Interviewer: What is the target, and where does the binder sit?

Designer: It is a DUF2487 family protein from Ignavibacteriota. A 65-residue minibinder lays two helices across its strands, its N-terminal region and nearby helices. All structures and outcomes here are computed, not measured, with each substitution's effect inferred from a predicted interface.

Interviewer: The target sequence is: MFEYPQTPLWKKLGIKEESVLMLVNPPENFIIDLGELPVGVSIQDNNAEFYDIAILFVENLDQLYEQFPSLTALIKPKNRLWVAWYKQSANIPTDVKFEKVQPLGLAEGLTDNKICALNNIWTALQFVIPVAKRKNYR

The starting binder is: MLTEEEREILYKYYDNELDKEQDKSYDRYQKTGSPEDYAKWKYAMSLLEDLYADFDEFLEVIKSQ

Computed backbone of the complex, before any changes:
Amino acid sequence: MFEYPQTPLWKKLGIKEESVLMLVNPPENFIIDLGELPVGVSIQDNNAEFYDIAILFVENLDQLYEQFPSLTALIKPKNRLWVAWYKQSANIPTDVKFEKVQPLGLAEGLTDNKICALNNIWTALQFVIPVAKRKNYR
Amino acid sequence: MLTEEEREILYKYYDNELDKEQDKSYDRYQKTGSPEDYAKWKYAMSLLEDLYADFDEFLEVIKSQ
């Protein structure tokens, strides 16, 4: 098979050296999909009080609505908050889709700056604090 | 009709190229604030959403360009 050069997933996600990566509801073997991480990256669950990058995997809207607010409450300037849901092509039953995820982040005053596939099953949308609003955060 | 191998090659190609365009156009919009750069950024995102949602629909969108 011809191999087209691909940007590593961890780089697409914004993971750097020493990043604190929070994974909420990660699928089995997701760490394998990330590949070889930069030096000093630590992986936490949602008990942590801080993240540089967070990824919230949701199988349904109830899960999204229940867990998304706690992650937005922790968001700081330059943090990246990803919400991941099942691709349509994966044919896994879900009520989560782009049209449900995007407005939720916008309603919290965040901007949806990037979309990315995590693997053959998951799509993710990144939310950040708009640059113009960052001076209002401490 | 494309073979499974051809489909994989095209999917990976568009995924990577549109990801680069998404980053580039977002960065440009952050610098310029222009409606043109905003539109390029949002279009790249919408194509990626199509690609991830339904590859056959994505191909139809590209053909209609």

Each round alters the reference, the best design so far, and only improvements carry forward. Is Y52S predicted to be better, worse or a tie?

Designer: Far worse. On the binder's second helix, Y52 lies against target K87, I115, C116, A117 and T123 and hydrogen-bonds to the A117 backbone. Serine hardly reaches this patch, probably leaving it uncovered.

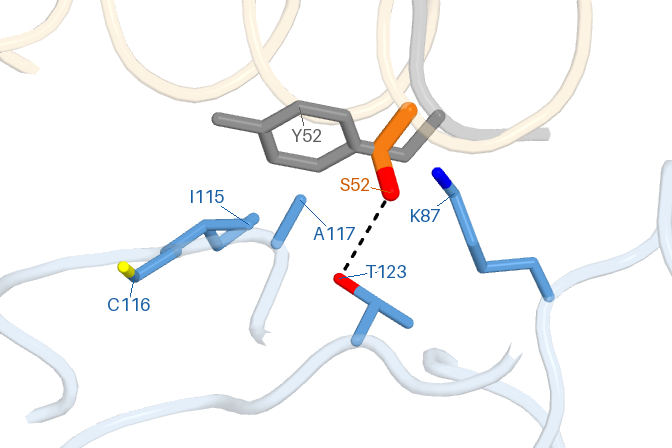
Y52S near target K87, I115, C116, A117 and T123, with the old side chain gray, the new one orange and target residues blue. Dashes in these pictures mark polar contacts in a single prediction; the discussion ignores those that don't recur across predictions.

Interviewer: Is predicted binding preserved with D19E?

Designer: No, it is greatly reduced. D19, on the first helix, forms a salt bridge with target K114, while glutamate pairs with target K12 instead. Binder N16 also loses its bond to the target's T7 backbone. Charge is unchanged, so the extra length may fit poorly.

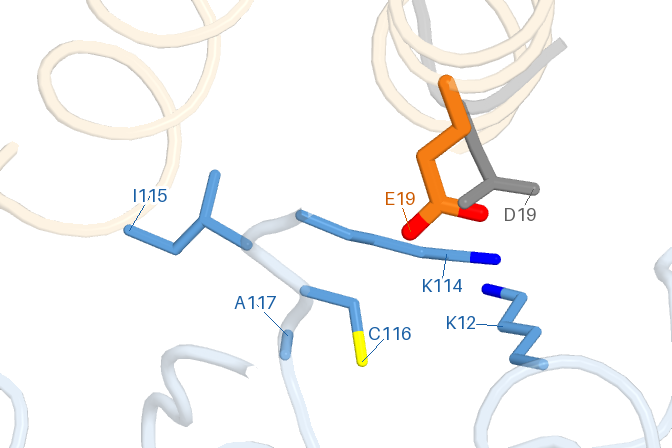
D19E beside target K12 and K114.

Interviewer: What is the predicted consequence of A53D?

Designer: Improvement, and it enters the reference. Both side chains rest against target Q88 from the second helix. Aspartate may suit that polar neighbour, but the contacts don't explain the gain.

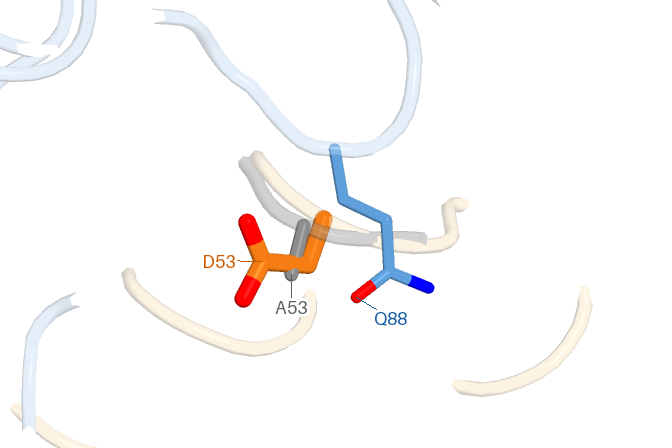
A53D beside target Q88.

Interviewer: Is the target expected to be bound less tightly after Y11F?

Designer: Yes, less tightly. Phenylalanine lacks the hydroxyl that bonds this first-helix residue to target K87, and the remaining ring makes little contact, which may account for the decline.

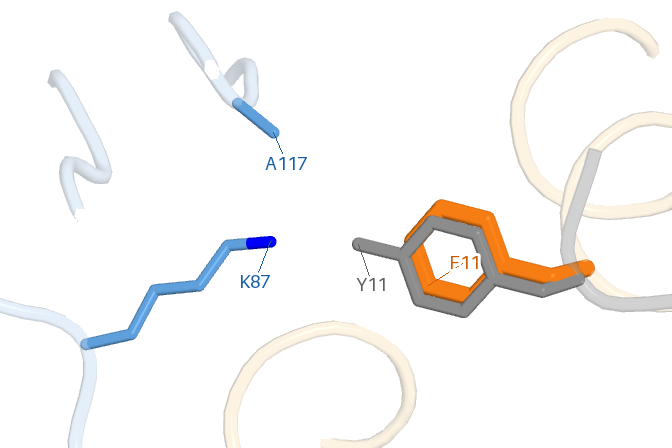
Y11F near target K87 and A117.

Interviewer: How would you tag the prediction for D23S, K42Q and E49D together: better, worse or tie?

Designer: Far worse. In the reference, binder D23 pairs with target K114, binder K42 pairs with target D112, and binder E49 lies against target F98. The variant cannot be placed reliably, so lost charge pairing is only a possible cause.

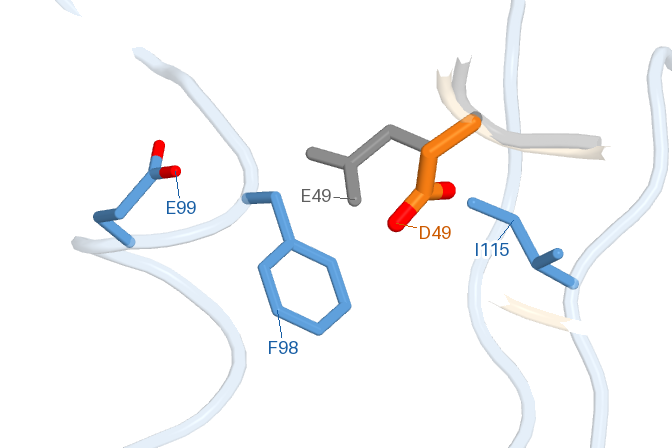
E49D near target F98, E99 and I115, with the variant laid onto the earlier design's pose.

Interviewer: Does modelled binding hold up with K12R, K42L and L48K?

Designer: No, it drops sharply. Binder R12 keeps the backbone bond to target Q6, but leucine gives up the salt bridge to target D112. Binder K48 bonds to the target's I115 backbone while bringing charge beside a hydrophobic side chain. Either of those last changes could be costly.

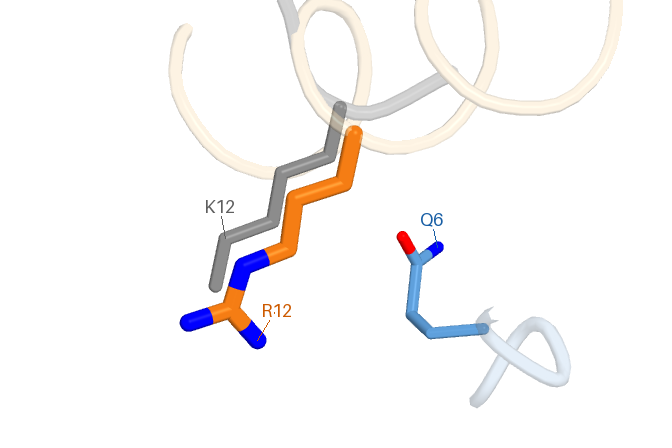
Binder K12R beside target Q6.

Interviewer: What word sums up the prediction for D15Q, Q22Y and Y26N?

Designer: Decline, a large one. Along the first helix, position 15 loses its salt bridge to target K12, position 22 moves its hydrogen bond from the backbone of target I115 to that of N113, and position 26 lets go of N113. The blame can't be apportioned.

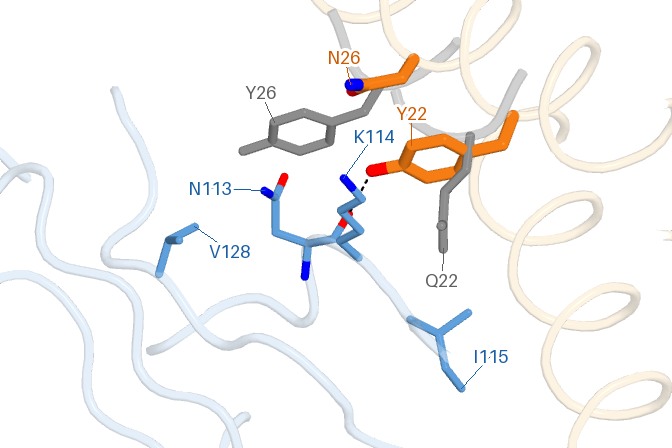
Q22Y and Y26N near target N113, K114 and I115.

Interviewer: Should we expect looser binding after D15H, K42Q and L48A?

Designer: Yes, looser. Histidine hydrogen-bonds to target K12 and the A117 backbone, but the salt bridges to target K12 and D112 disappear, and alanine scarcely reaches target I115. The new bonds apparently don't compensate.

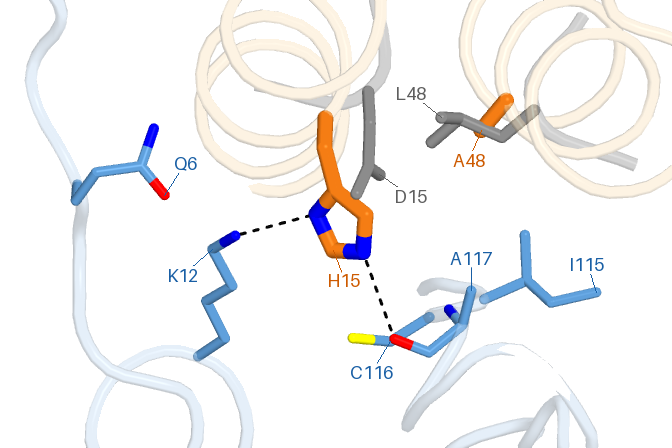
D15H and L48A near target K12, I115 and A117.

Interviewer: Is the round with D19N, M45A and L48F predicted better, worse or tied?

Designer: Far worse. It removes the charge that pairs with target K114, shortens a loosely engaged methionine and enlarges the residue against target I115. No dependable arrangement emerges, so the new contacts are unknown.

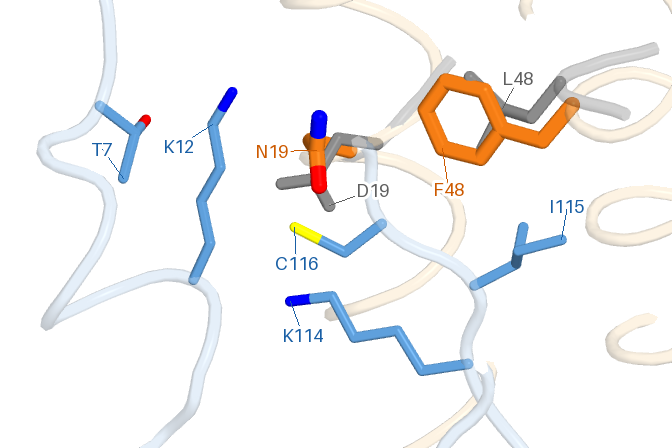
D19N and L48F near target K12, K114 and I115.

Interviewer: Does Q30F preserve predicted binding?

Designer: No, it is much reduced. Glutamine on the first helix only grazes target V131, whereas phenylalanine settles against it. That looks like a reasonable hydrophobic match, so the contacts leave the loss unexplained.

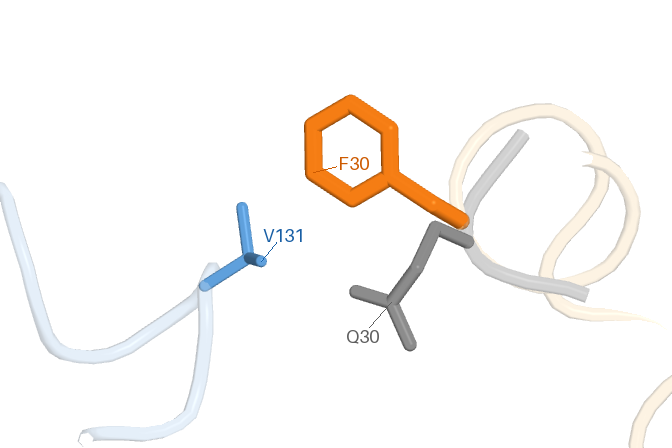
Q30F beside target V131.

Interviewer: Give me a verdict on the computed effect of N16F, M45K and E49H.

Designer: Improvement, and all three join the reference. Binder F16 trades hydrogen bonds to target P5 and T7 for packing against target Y4. Binder K45 takes over from K42 as the salt-bridge partner of target D112 and also meets target I115. Binder H49 touches target F98 and I115 and removes a negative charge near target E99. Any of these could help, and the gain comes despite binder Y11 losing its bond to target K87.

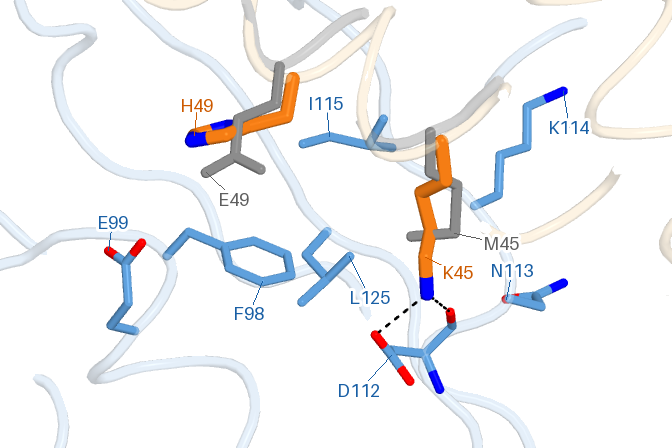
M45K and E49H near target F98, E99, D112 and I115.

Interviewer: Will the modelled grip be weaker after binder K12A?

Designer: No, about equal, so the reference stays. Lysine on the first helix leans on target Q6, while alanine merely brushes target Y4. That packing seems dispensable.

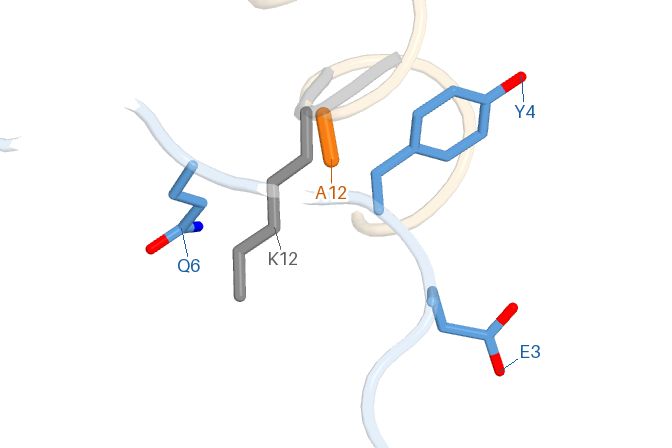
Binder K12A near target E3, Y4 and Q6.

Interviewer: Better, worse or tie: what is predicted for Y26W, Q30E and D50L?

Designer: Better, making this the reference. Binder W26 keeps contact with target N113 and extends to T111. Binder E30 stays against target V131, and position 50 has no lasting target contact before or after. Binder Y11 also regains its bond to target K87. The broader ring is a plausible contributor, but it isn't tested alone.

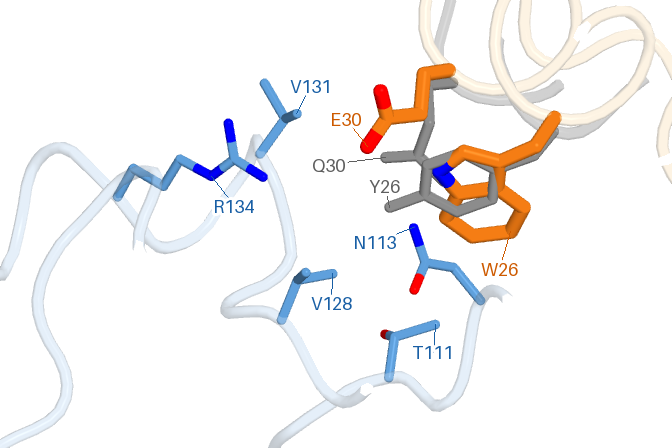
Y26W and Q30E near target T111, N113 and V131.

Interviewer: Is computed binding preserved with E8Y?

Designer: Yes, essentially preserved, and the reference is unchanged. Glutamate, early in the first helix, only skims target M1, and tyrosine finds no stable partner. The position appears peripheral.

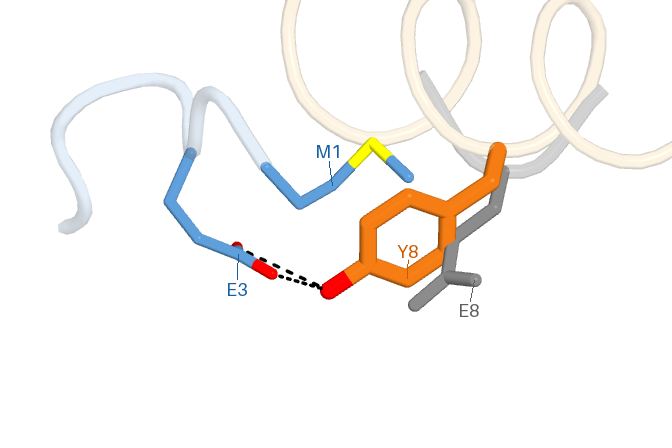
E8Y near target M1 and E3.

Interviewer: What predicted change follows E30M, W41H and Y52F?

Designer: None, roughly, so they aren't kept. Methionine still meets target V131, and histidine retains tryptophan's packing and backbone bond at target N113. Phenylalanine loses the bond to target A117 but still covers I115, C116 and A117. Set beside Y52S, this suggests the ring matters more than the hydroxyl.

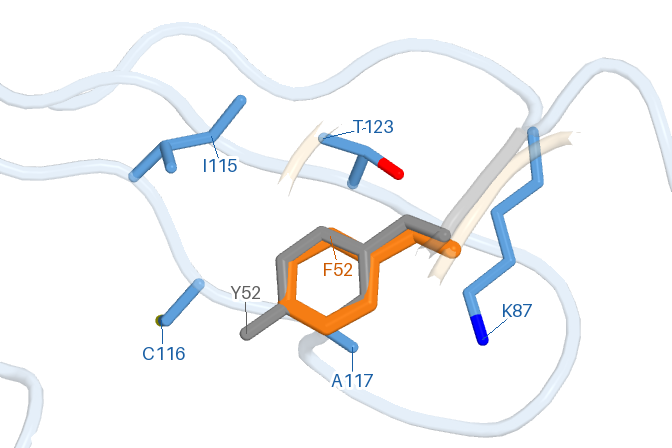
Y52F near target K87, I115, C116 and A117.

Interviewer: Is the target predicted to be held less tightly after F16H, Q22I and D53G?

Designer: Yes, far less tightly. Histidine keeps target Y4 and bonds to T7, but leaves P5 and Q6. Isoleucine cannot make glutamine's bond to the target's I115 backbone. Glycine nearly abandons target Q88 and may loosen the binder's helix. Each could contribute.

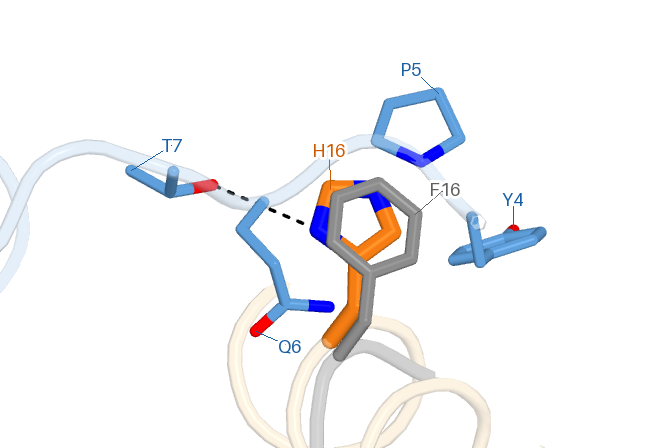
F16H near target Y4, P5, Q6 and T7.

Interviewer: Which tag fits the prediction for F16Y, D19E and L48Y: better, worse or tie?

Designer: Worse, by a wide margin. Binder Y16 loses target Q6, and Y48 reaches target I115 and C116 while binder Y52 comes off I115, perhaps through crowding. Glutamate is again a suspect, though here it keeps the bridge to target K114, so losing that bridge can't explain both D19E rounds.

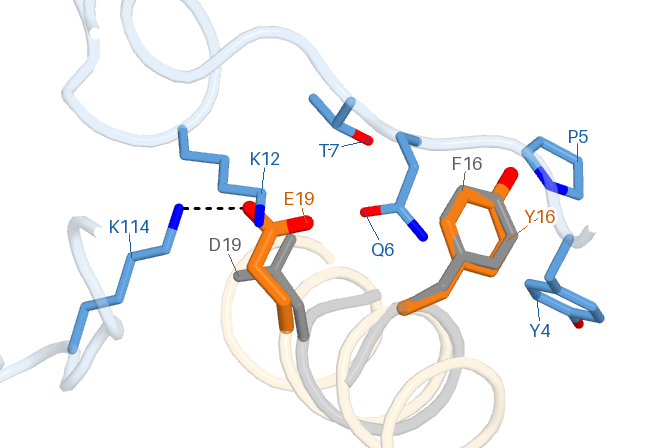
F16Y and D19E near target Y4, P5, K12 and K114.

Interviewer: Is expected binding maintained with D23W, W41N and D53N?

Designer: No, it's reduced. Binder W23 spreads over target K12, G14, R80 and K114 but forfeits the K114 salt bridge. Binder N41 keeps the bond to the target's N113 backbone without the packing, and binder N53 mostly loses target Q88. Binder Y13 and F16 also leave target Y4. The added bulk seemingly fails to offset these losses.

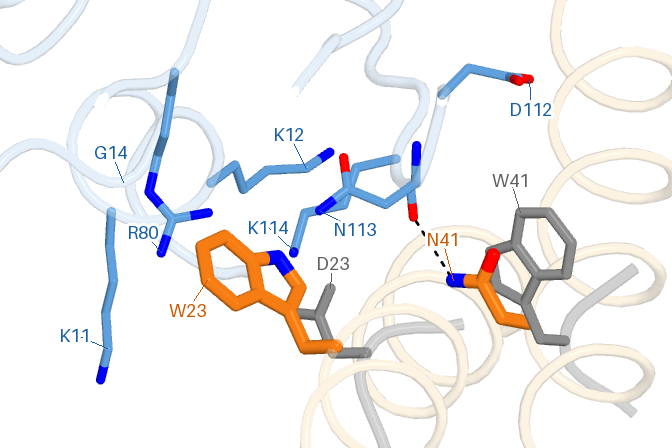
D23W and W41N near target K12, R80, N113 and K114.

Interviewer: Which design is best overall?

Designer: The one carrying N16F, Y26W, Q30E, M45K, E49H, D50L and A53D. It is predicted to bind far better than the start, with a confidently modelled interface.

Its sequence is: MLTEEEREILYKYYDFELDKEQDKSWDRYEKTGSPEDYAKWKYAKSLLHLLYDDFDEFLEVIKSQ

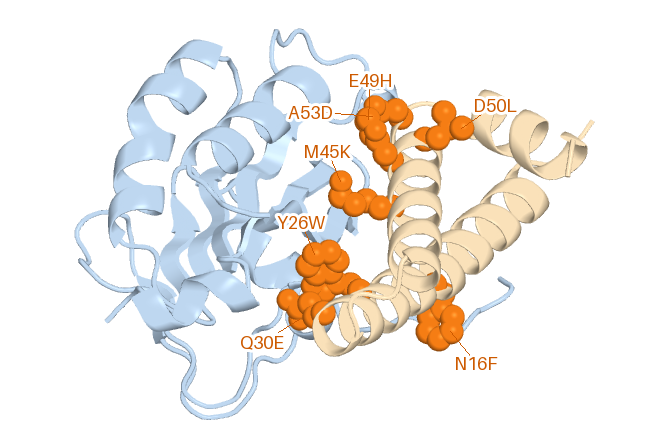
The whole final complex, with the target pale blue, the binder pale orange and side chains that differ from the start as orange spheres.

Interviewer: What does this target want from a binder?

Designer: The predictions favor an aromatic ring at binder position 52 over target I115, C116 and A117, aspartate at 19 facing target K114, tyrosine at 11 toward target K87, and aspartate at 53 beside target Q88. Single substitutions support each of these.

Evidence from combined substitutions is less certain. It favors acids at binder 15 and 23 for the target's lysines, lysine at 45 for target D112, and histidine rather than an acid at 49, near target F98 and E99. It also favors phenylalanine at binder 16 against the target's N-terminal loop, rings at 26 and 41 around target N113, and glutamine at 22 and leucine at 48 for target I115.

Binder positions 8 and 12 look tolerant. The predictions argue against shrinking 52 to serine, lengthening 19 or putting phenylalanine at 30, and more tentatively against giving up salt bridges without replacing them.